Substitutions in a minibinder against a ubiquitin-like protein

The target was a ubiquitin-like protein from Myrtoideae, possibly a single domain of it.

Target sequence: MFHFSYCHFSMLTQIQVKTLTGKTVVIEVERSETVHNVKDIIQYREGIPMDQQKLIFAGKELKNGFRTLAEYDVDNESVLHLDICRTGKRKESVGLEHHGISIS

Starting binder sequence: EPVELTEEEERFIEENDGKLEKLTRLLAELAKRGVPDEVLEEILNENFSEEEFKYLKRFAEYLYENRRESLKEGYEAMRRIVNRRLAQ

Predicted complex (target, then binder):
């Protein structure tokens, strides 16, 4: 009875996000949460801008931020890896370096 | 009825992920404030080419069919605008 109620209210999934520095950020979210929402939480807690975050699960980058953790098969206690993209990786796109006009 | 994205449609979303996220949130805020669809359409025109509107249609359908509730007002506005535009 108590455990059933907790399971119902605790549909939260606990994921571990490992950074390149070896730090682990534990995040509790529903599997229905989008990758964008996870990146928002990371930005709030670690100060890393969302557009610099590359999340990797099971060797695959989660490139569509509108998909949910469930759609990427992320489950409870899953480990995600966070790579941080420096701003220098924007040099292939149109930006301030080329024209002084940003479309972002 | 879940919407499956083609590889090309998925690539469009992946390539425009940040822009789509920002625009969907902006459209939601403006729609909530009662901004007319004609103004919202002008914003979309400034950010996407005419050819890309078919992808915006698929994107909005994807969010709608997969119940992306946190973006509901934004993709509903986008869906409304795109459906009207492409029906012309």
């Amino acid at each position: 009875m108590f455990h059933f109620s907790y399971c119902h209210f605790s549909m939260l999934t606990q994921i571990q996000v490992k950074t390149l520095t070896g730090k682990t950020v534990v995040i509790e979210v529903e599997r229905s949460e989008t990758v964008h929402n996870v990146k928002d939480i990371i930005q709030y807690r670690e100060g890393i801008p969302m557009d610099q975050q590359k999340l990797i699960f099971a060797g695959k980058e989660l490139k569509n931020g509108f998909r949910t953790l469930a759609e990427y098969d992320v489950d409870n206690e899953s480990v995600l890896h966070l790579d941080i993209c420096r701003t220098g990786k924007r040099k292939e796109s149109v930006g301030l370096e080329h024209h002084g006009i940003s479309i972002s | 009825e879940p919407v499956e994205l083609t590889e090309e449609e998925e690539r469009f979303i992946e390539e425009n992920d940040g822009k789509l996220e920002k625009l969907t949130r902006l459209l939601a805020e403006l729609a909530k404030r009662g901004v007319p669809d004609e103004v919202l359409e002008e914003i979309l025109n400034e950010n996407f080419s005419e050819e890309e509107f078919k992808y915006l249609k698929r994107f909005a359908e994807y969010l709608y069919e997969n119940r992306r509730e946190s973006l509901k007002e934004g993709y509903e506005a986008m869906r409304r605008i795109v459906n009207r535009r492409l029906a012309q």

All structures and binding outcomes were computed, and none was measured experimentally.

Round 1 changed binder E to T at position 21, in helix 1, where E21 rested against target H36 and F66. Predicted affinity fell sharply relative to the starting design, the current lead. The variant could not be placed reliably, perhaps because threonine was too short to cover those rings.

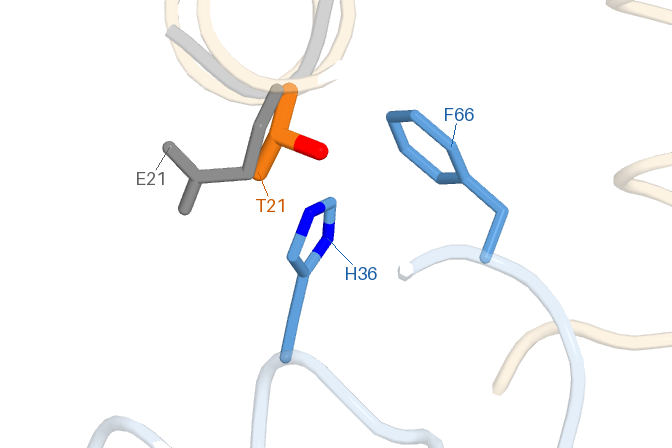
E to T at position 21 (old side chain gray, new orange), overlaid on the earlier pose beside target H36 and F66 (blue). The close-ups each come from a single predicted structure, whose polar contacts are dashed; some don't hold up in repeat predictions, and the text doesn't count them.

Round 2 combined L to F at position 5, E to L at 10, E to Q at 21 and R to K at 68. Binder L5 grazed target N64 and R67, E10 bonded to both, E21 met H36 and F66, and R68 bonded to the F66 backbone and E71. Together they greatly loosened the modelled grip. No dependable pose emerged, and no single substitution could be blamed.

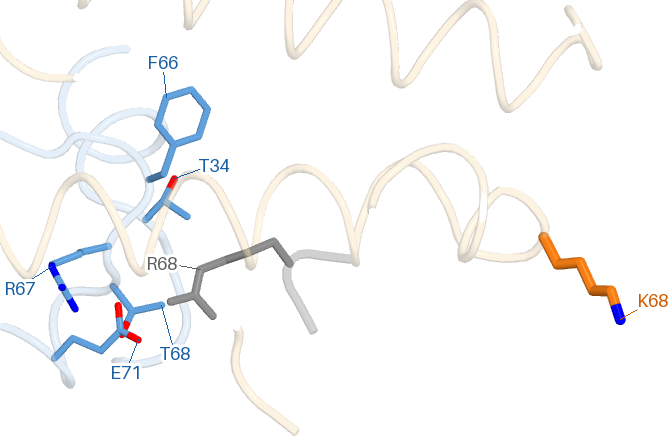
R to K at position 68, overlaid near target F66 and E71.

Round 3 changed E to Y at position 10, in helix 1, where glutamate hydrogen-bonded to target N64 and formed a salt bridge with R67. By the model's reckoning, the variant bound far more weakly than the current lead. Its placement was uncertain, plausibly because neutral tyrosine could not supply the charge pair.

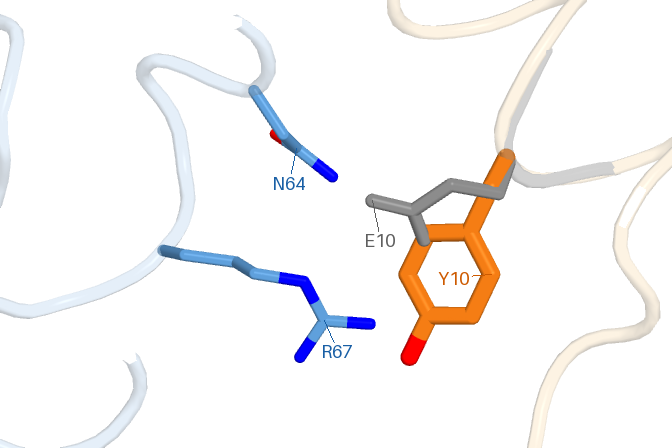
E to Y at position 10, overlaid near target N64 and R67.

Round 4 changed R to Y at loop position 68, where arginine hydrogen-bonded to the target F66 backbone and paired with E71. The predicted outcome was a large loss of engagement. No reliable complex formed, suggesting that this pose depended on arginine's reach or charge.

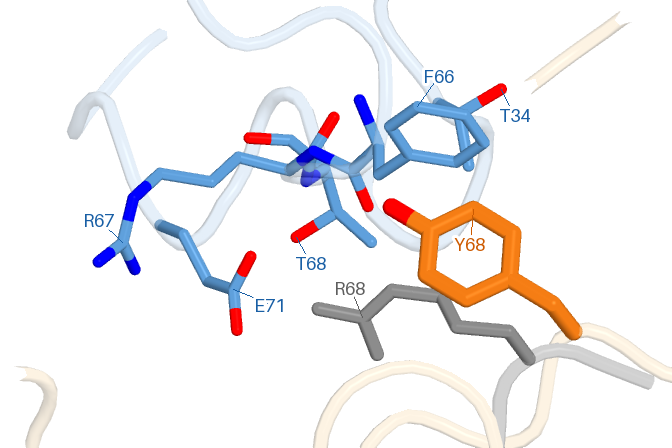
R to Y at position 68, overlaid near target F66 and E71.

Round 5 changed L to K at position 63, in helix 3, where leucine lay against target F66. Computed affinity weakened greatly. The pose was unresolved, possibly because a charge was poorly tolerated beside the nonpolar ring.

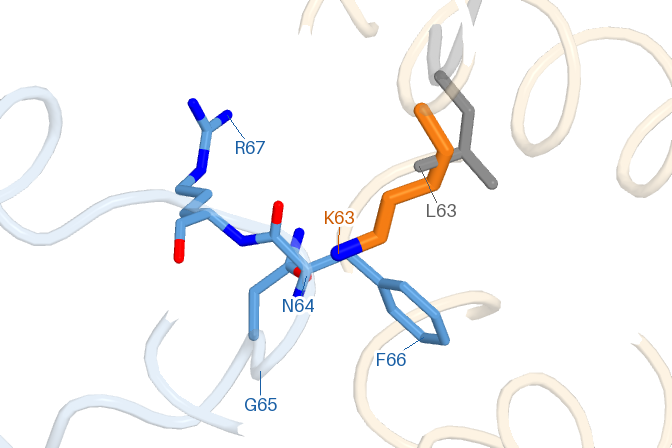
L to K at position 63, overlaid near target F66.

Round 6 changed L to N at loop position 71, where leucine also touched target F66. The substitution left the predicted grip much looser. No trustworthy pose resulted, and the polar amide may have disrupted the hydrophobic cluster around that ring.

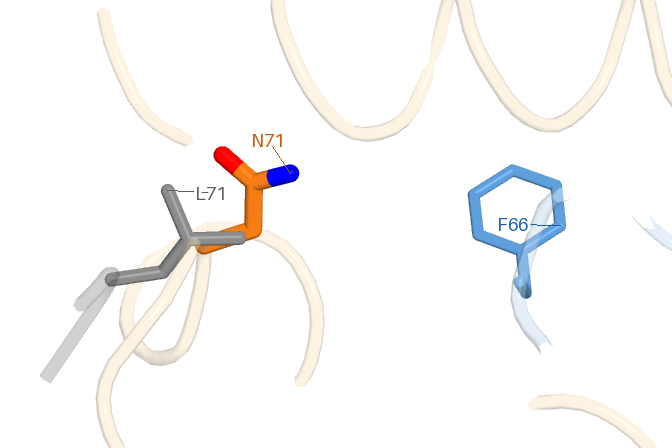
L to N at position 71, with target F66.

Round 7 changed I to L at position 13, in helix 1, where isoleucine contacted target N64 and F66. The model rated the variant a far weaker binder. It had no credible placement; since the residues are isomers, the position of the side-chain branch may have mattered.

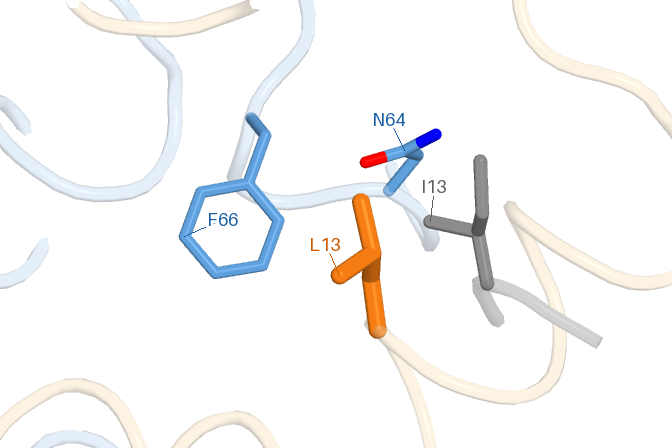
I to L at position 13, with target N64 and F66.

Round 8 combined L to Y at position 20, E to K at 21, Y to K at 62 and R to L at 68. All the original residues touched target F66, while binder E21 also met H36, and Y62 and R68 bonded to E71. Predicted engagement dropped steeply. Without a settled pose, the individual effects could not be separated.

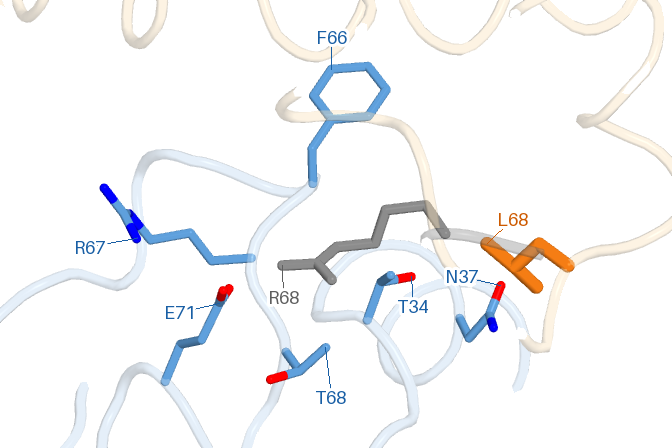
R to L at position 68, overlaid near target F66 and E71.

Round 9 changed L to A at position 26, in helix 1, where leucine had no stable target contact. Predicted affinity improved, and the variant became the current lead. Binder A26 now met target L96, E29 reached I103, and I43 contacted L96 and H99. The smaller side chain probably made room for the target's C-terminal segment.

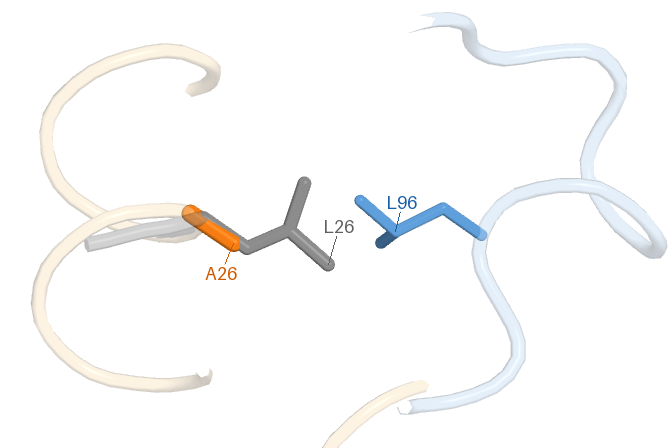
L to A at position 26 beside target L96, with the old binder overlaid on the new pose.

Round 10 combined G to F at position 18, R to Y at 33, L to A at 63 and R to E at 68. Binder G18 had no lasting contact, R33 bonded to the target S102 backbone, L63 touched F66, and R68 met T34 and the F66 backbone. The modelled grip was about the same, and the current lead was kept. Binder F18 gained target M50 and D51, and Y75 reached F66, but Y33 and A63 made no stable contact and E68 only grazed N37. Binder K22 also lost target E92, and N47 lost V94. Gains may have offset losses, and neither L63 nor R68 was indispensable in this combination.

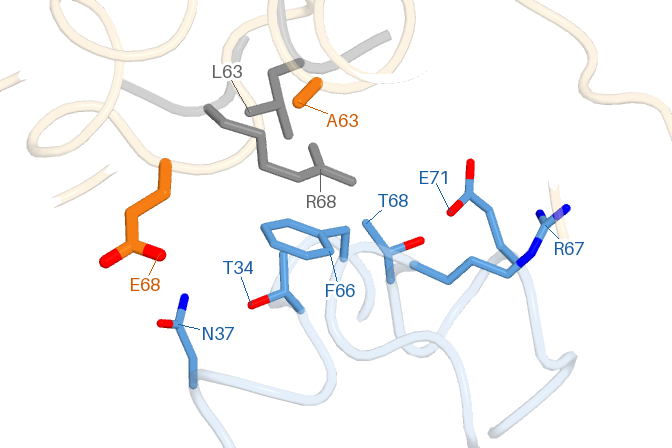
R to E at position 68 and L to A at 63, near target N37, F66 and E71.

Round 11 changed K to E at position 22, in helix 1, where lysine lay against target E92. The variant was computed to bind more weakly and was dropped. Binder E22 touched target V94 instead, and E21 regained F66. Repulsion from target E92 was a possible cause, although the contacts did not establish it.

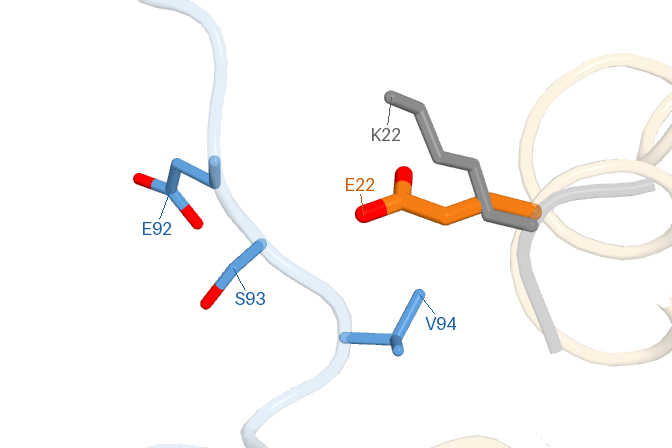
K to E at position 22, with target E92 and V94.

Round 12 changed E to K at loop position 69, which had no persistent target contact. Predicted engagement was essentially unchanged, and the current lead stayed. Lysine made no steady contact either, which probably explained why the charge reversal mattered little.

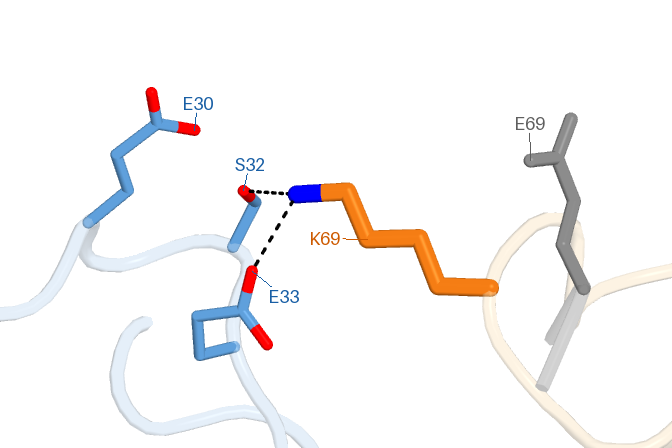
E to K at position 69, with target E30, S32 and E33.

Round 13 changed E to T at position 42, in helix 2, where glutamate rested on target H99. Computed affinity weakened, and the substitution was discarded. Threonine still touched that histidine, so the contacts did not explain the loss, though threonine generally favors helices less.

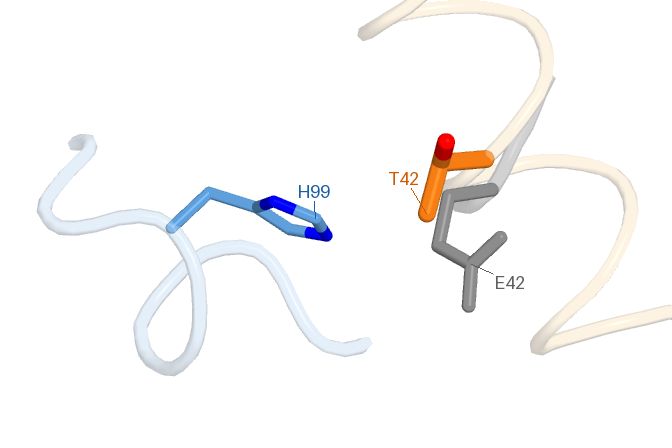
E to T at position 42, with target H99.

Round 14 changed E to Y at position 21, where glutamate contacted target H36 in the current lead. Grafting it on greatly tightened the predicted grip, and it was carried forward. Binder Y21 spanned target H36, M50 and F66, although K22 stopped packing against E92. The broad aromatic ring probably covered this patch better than glutamate or threonine could.

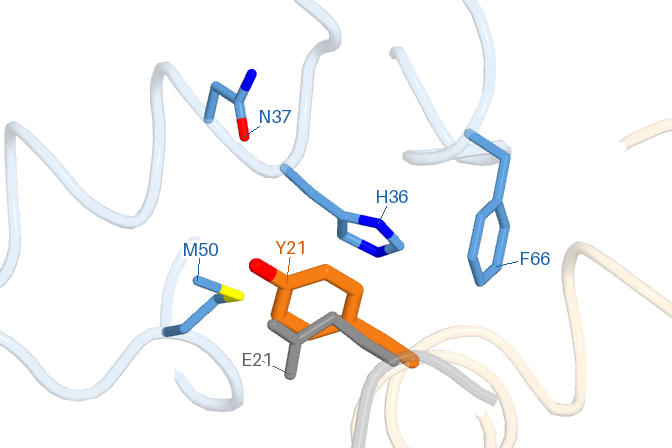
E to Y at position 21, with target H36, M50 and F66.

Round 15 changed K to Y at position 19, in helix 1, where the lysine's backbone hydrogen-bonded to target E92. The model judged the variant a weaker binder, and it was set aside. Binder Y19 touched target R90 and V94, but the hydrogen bond disappeared and binder N47 no longer packed against V94. The ring may have displaced this target loop.

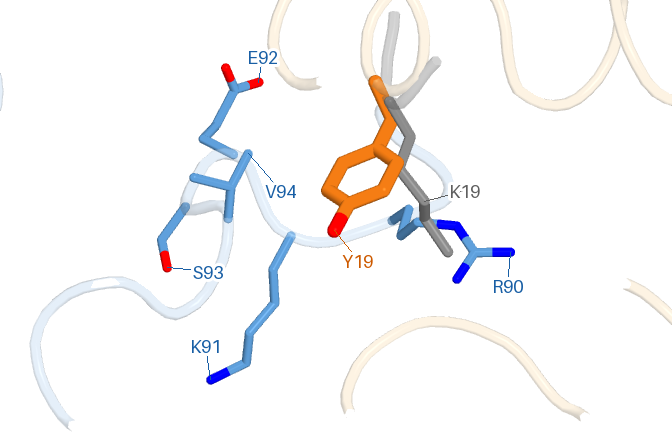
K to Y at position 19, with target R90, E92 and V94.

Round 16 combined I to V at position 13, K to E at 22, Y to F at 62 and E to F at 65. Binder I13 touched target F66, K22 bonded to the E92 backbone, Y62 bonded to E71, and E65 had no regular contact. Predicted engagement improved, making this variant the current lead. Binder V13 met target N64 and F66, E22 touched E92, and F62 lay against R67, while F65 stayed unengaged. Binder E4 gained a salt bridge with target R67. Closer packing around that loop may have helped, but no substitution could be credited alone.

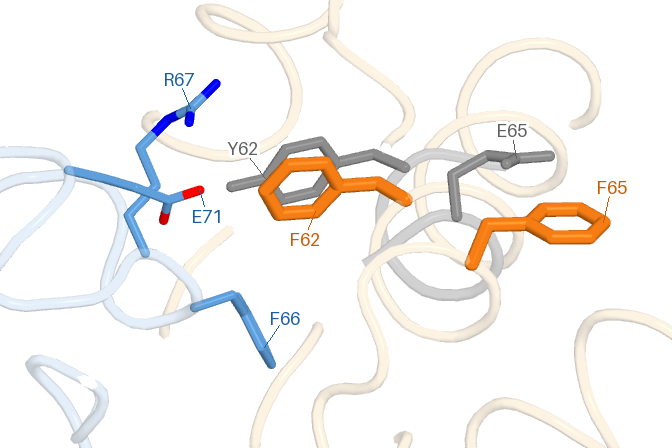
Y to F at position 62 and E to F at 65, with target F66, R67 and E71.

Round 17 changed E back to K at position 22, where glutamate touched target E92. Predicted affinity remained about level, so the current lead kept glutamate. Lysine held that contact and added a hydrogen bond to the E92 backbone. The charge preference seen in round 11 therefore appeared to depend on the surrounding sequence.

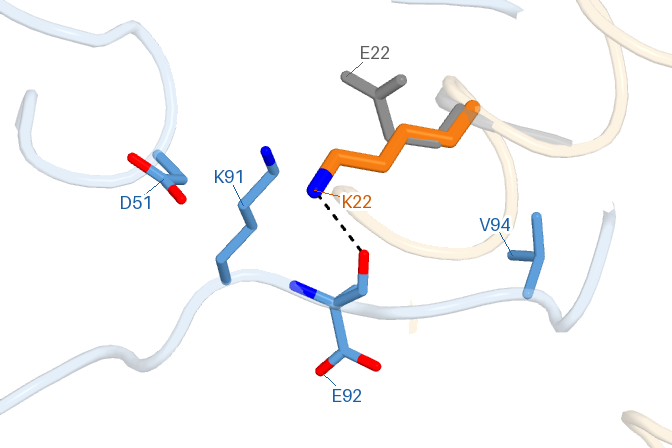
E to K at position 22, with target E92 and V94.

Round 18 changed E to P at position 50, in helix 3, which had no sustained target contact. The modelled grip hardly changed, and the substitution was not kept. Proline also stayed clear of the target and was probably tolerated because it sat near the start of the helix.

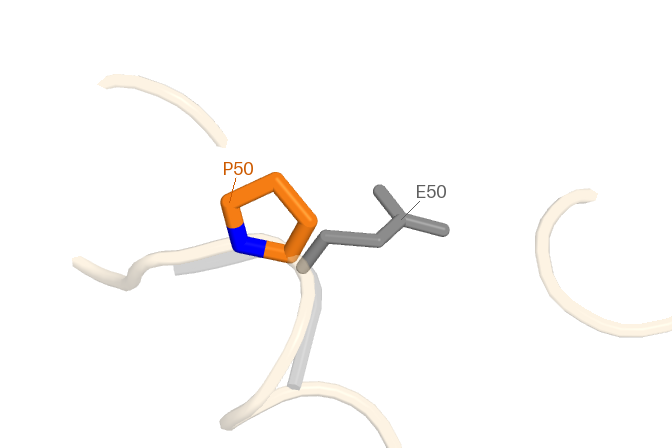
E to P at position 50, with no target residue close enough to show.

The best design came from round 16 and was predicted to bind far better than the start, with a confidently modelled interface. It carried I to V at position 13, E to Y at 21, K to E at 22, L to A at 26, Y to F at 62 and E to F at 65.

Final binder sequence: EPVELTEEEERFVEENDGKLYELTRALAELAKRGVPDEVLEEILNENFSEEEFKYLKRFAEFLYFNRRESLKEGYEAMRRIVNRRLAQ

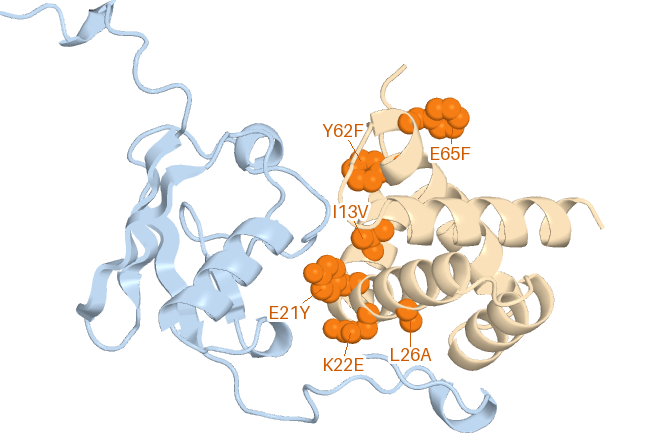
The final complex, with the target pale blue, the binder pale orange and the altered side chains as orange spheres.

Overall, the predictions favored nonpolar binder residues at positions 13, 20, 59 and 63 around target F66, with an aromatic residue at 21 extending to H36 and M50. Around this core, acidic binder E10 engaged target N64 and R67, D17 bonded to H36, and R68 paired with E71. Along the target's C-terminal segment, they favored a small residue at binder position 26 and hydrophobic L23, L30 and I43 against target V94, I101 and L96, respectively. They disfavored tyrosine at binder positions 10, 19 and 68, threonine at 21 and 42, leucine at 13, lysine at 63 and asparagine at 71, each in the background where it was tested.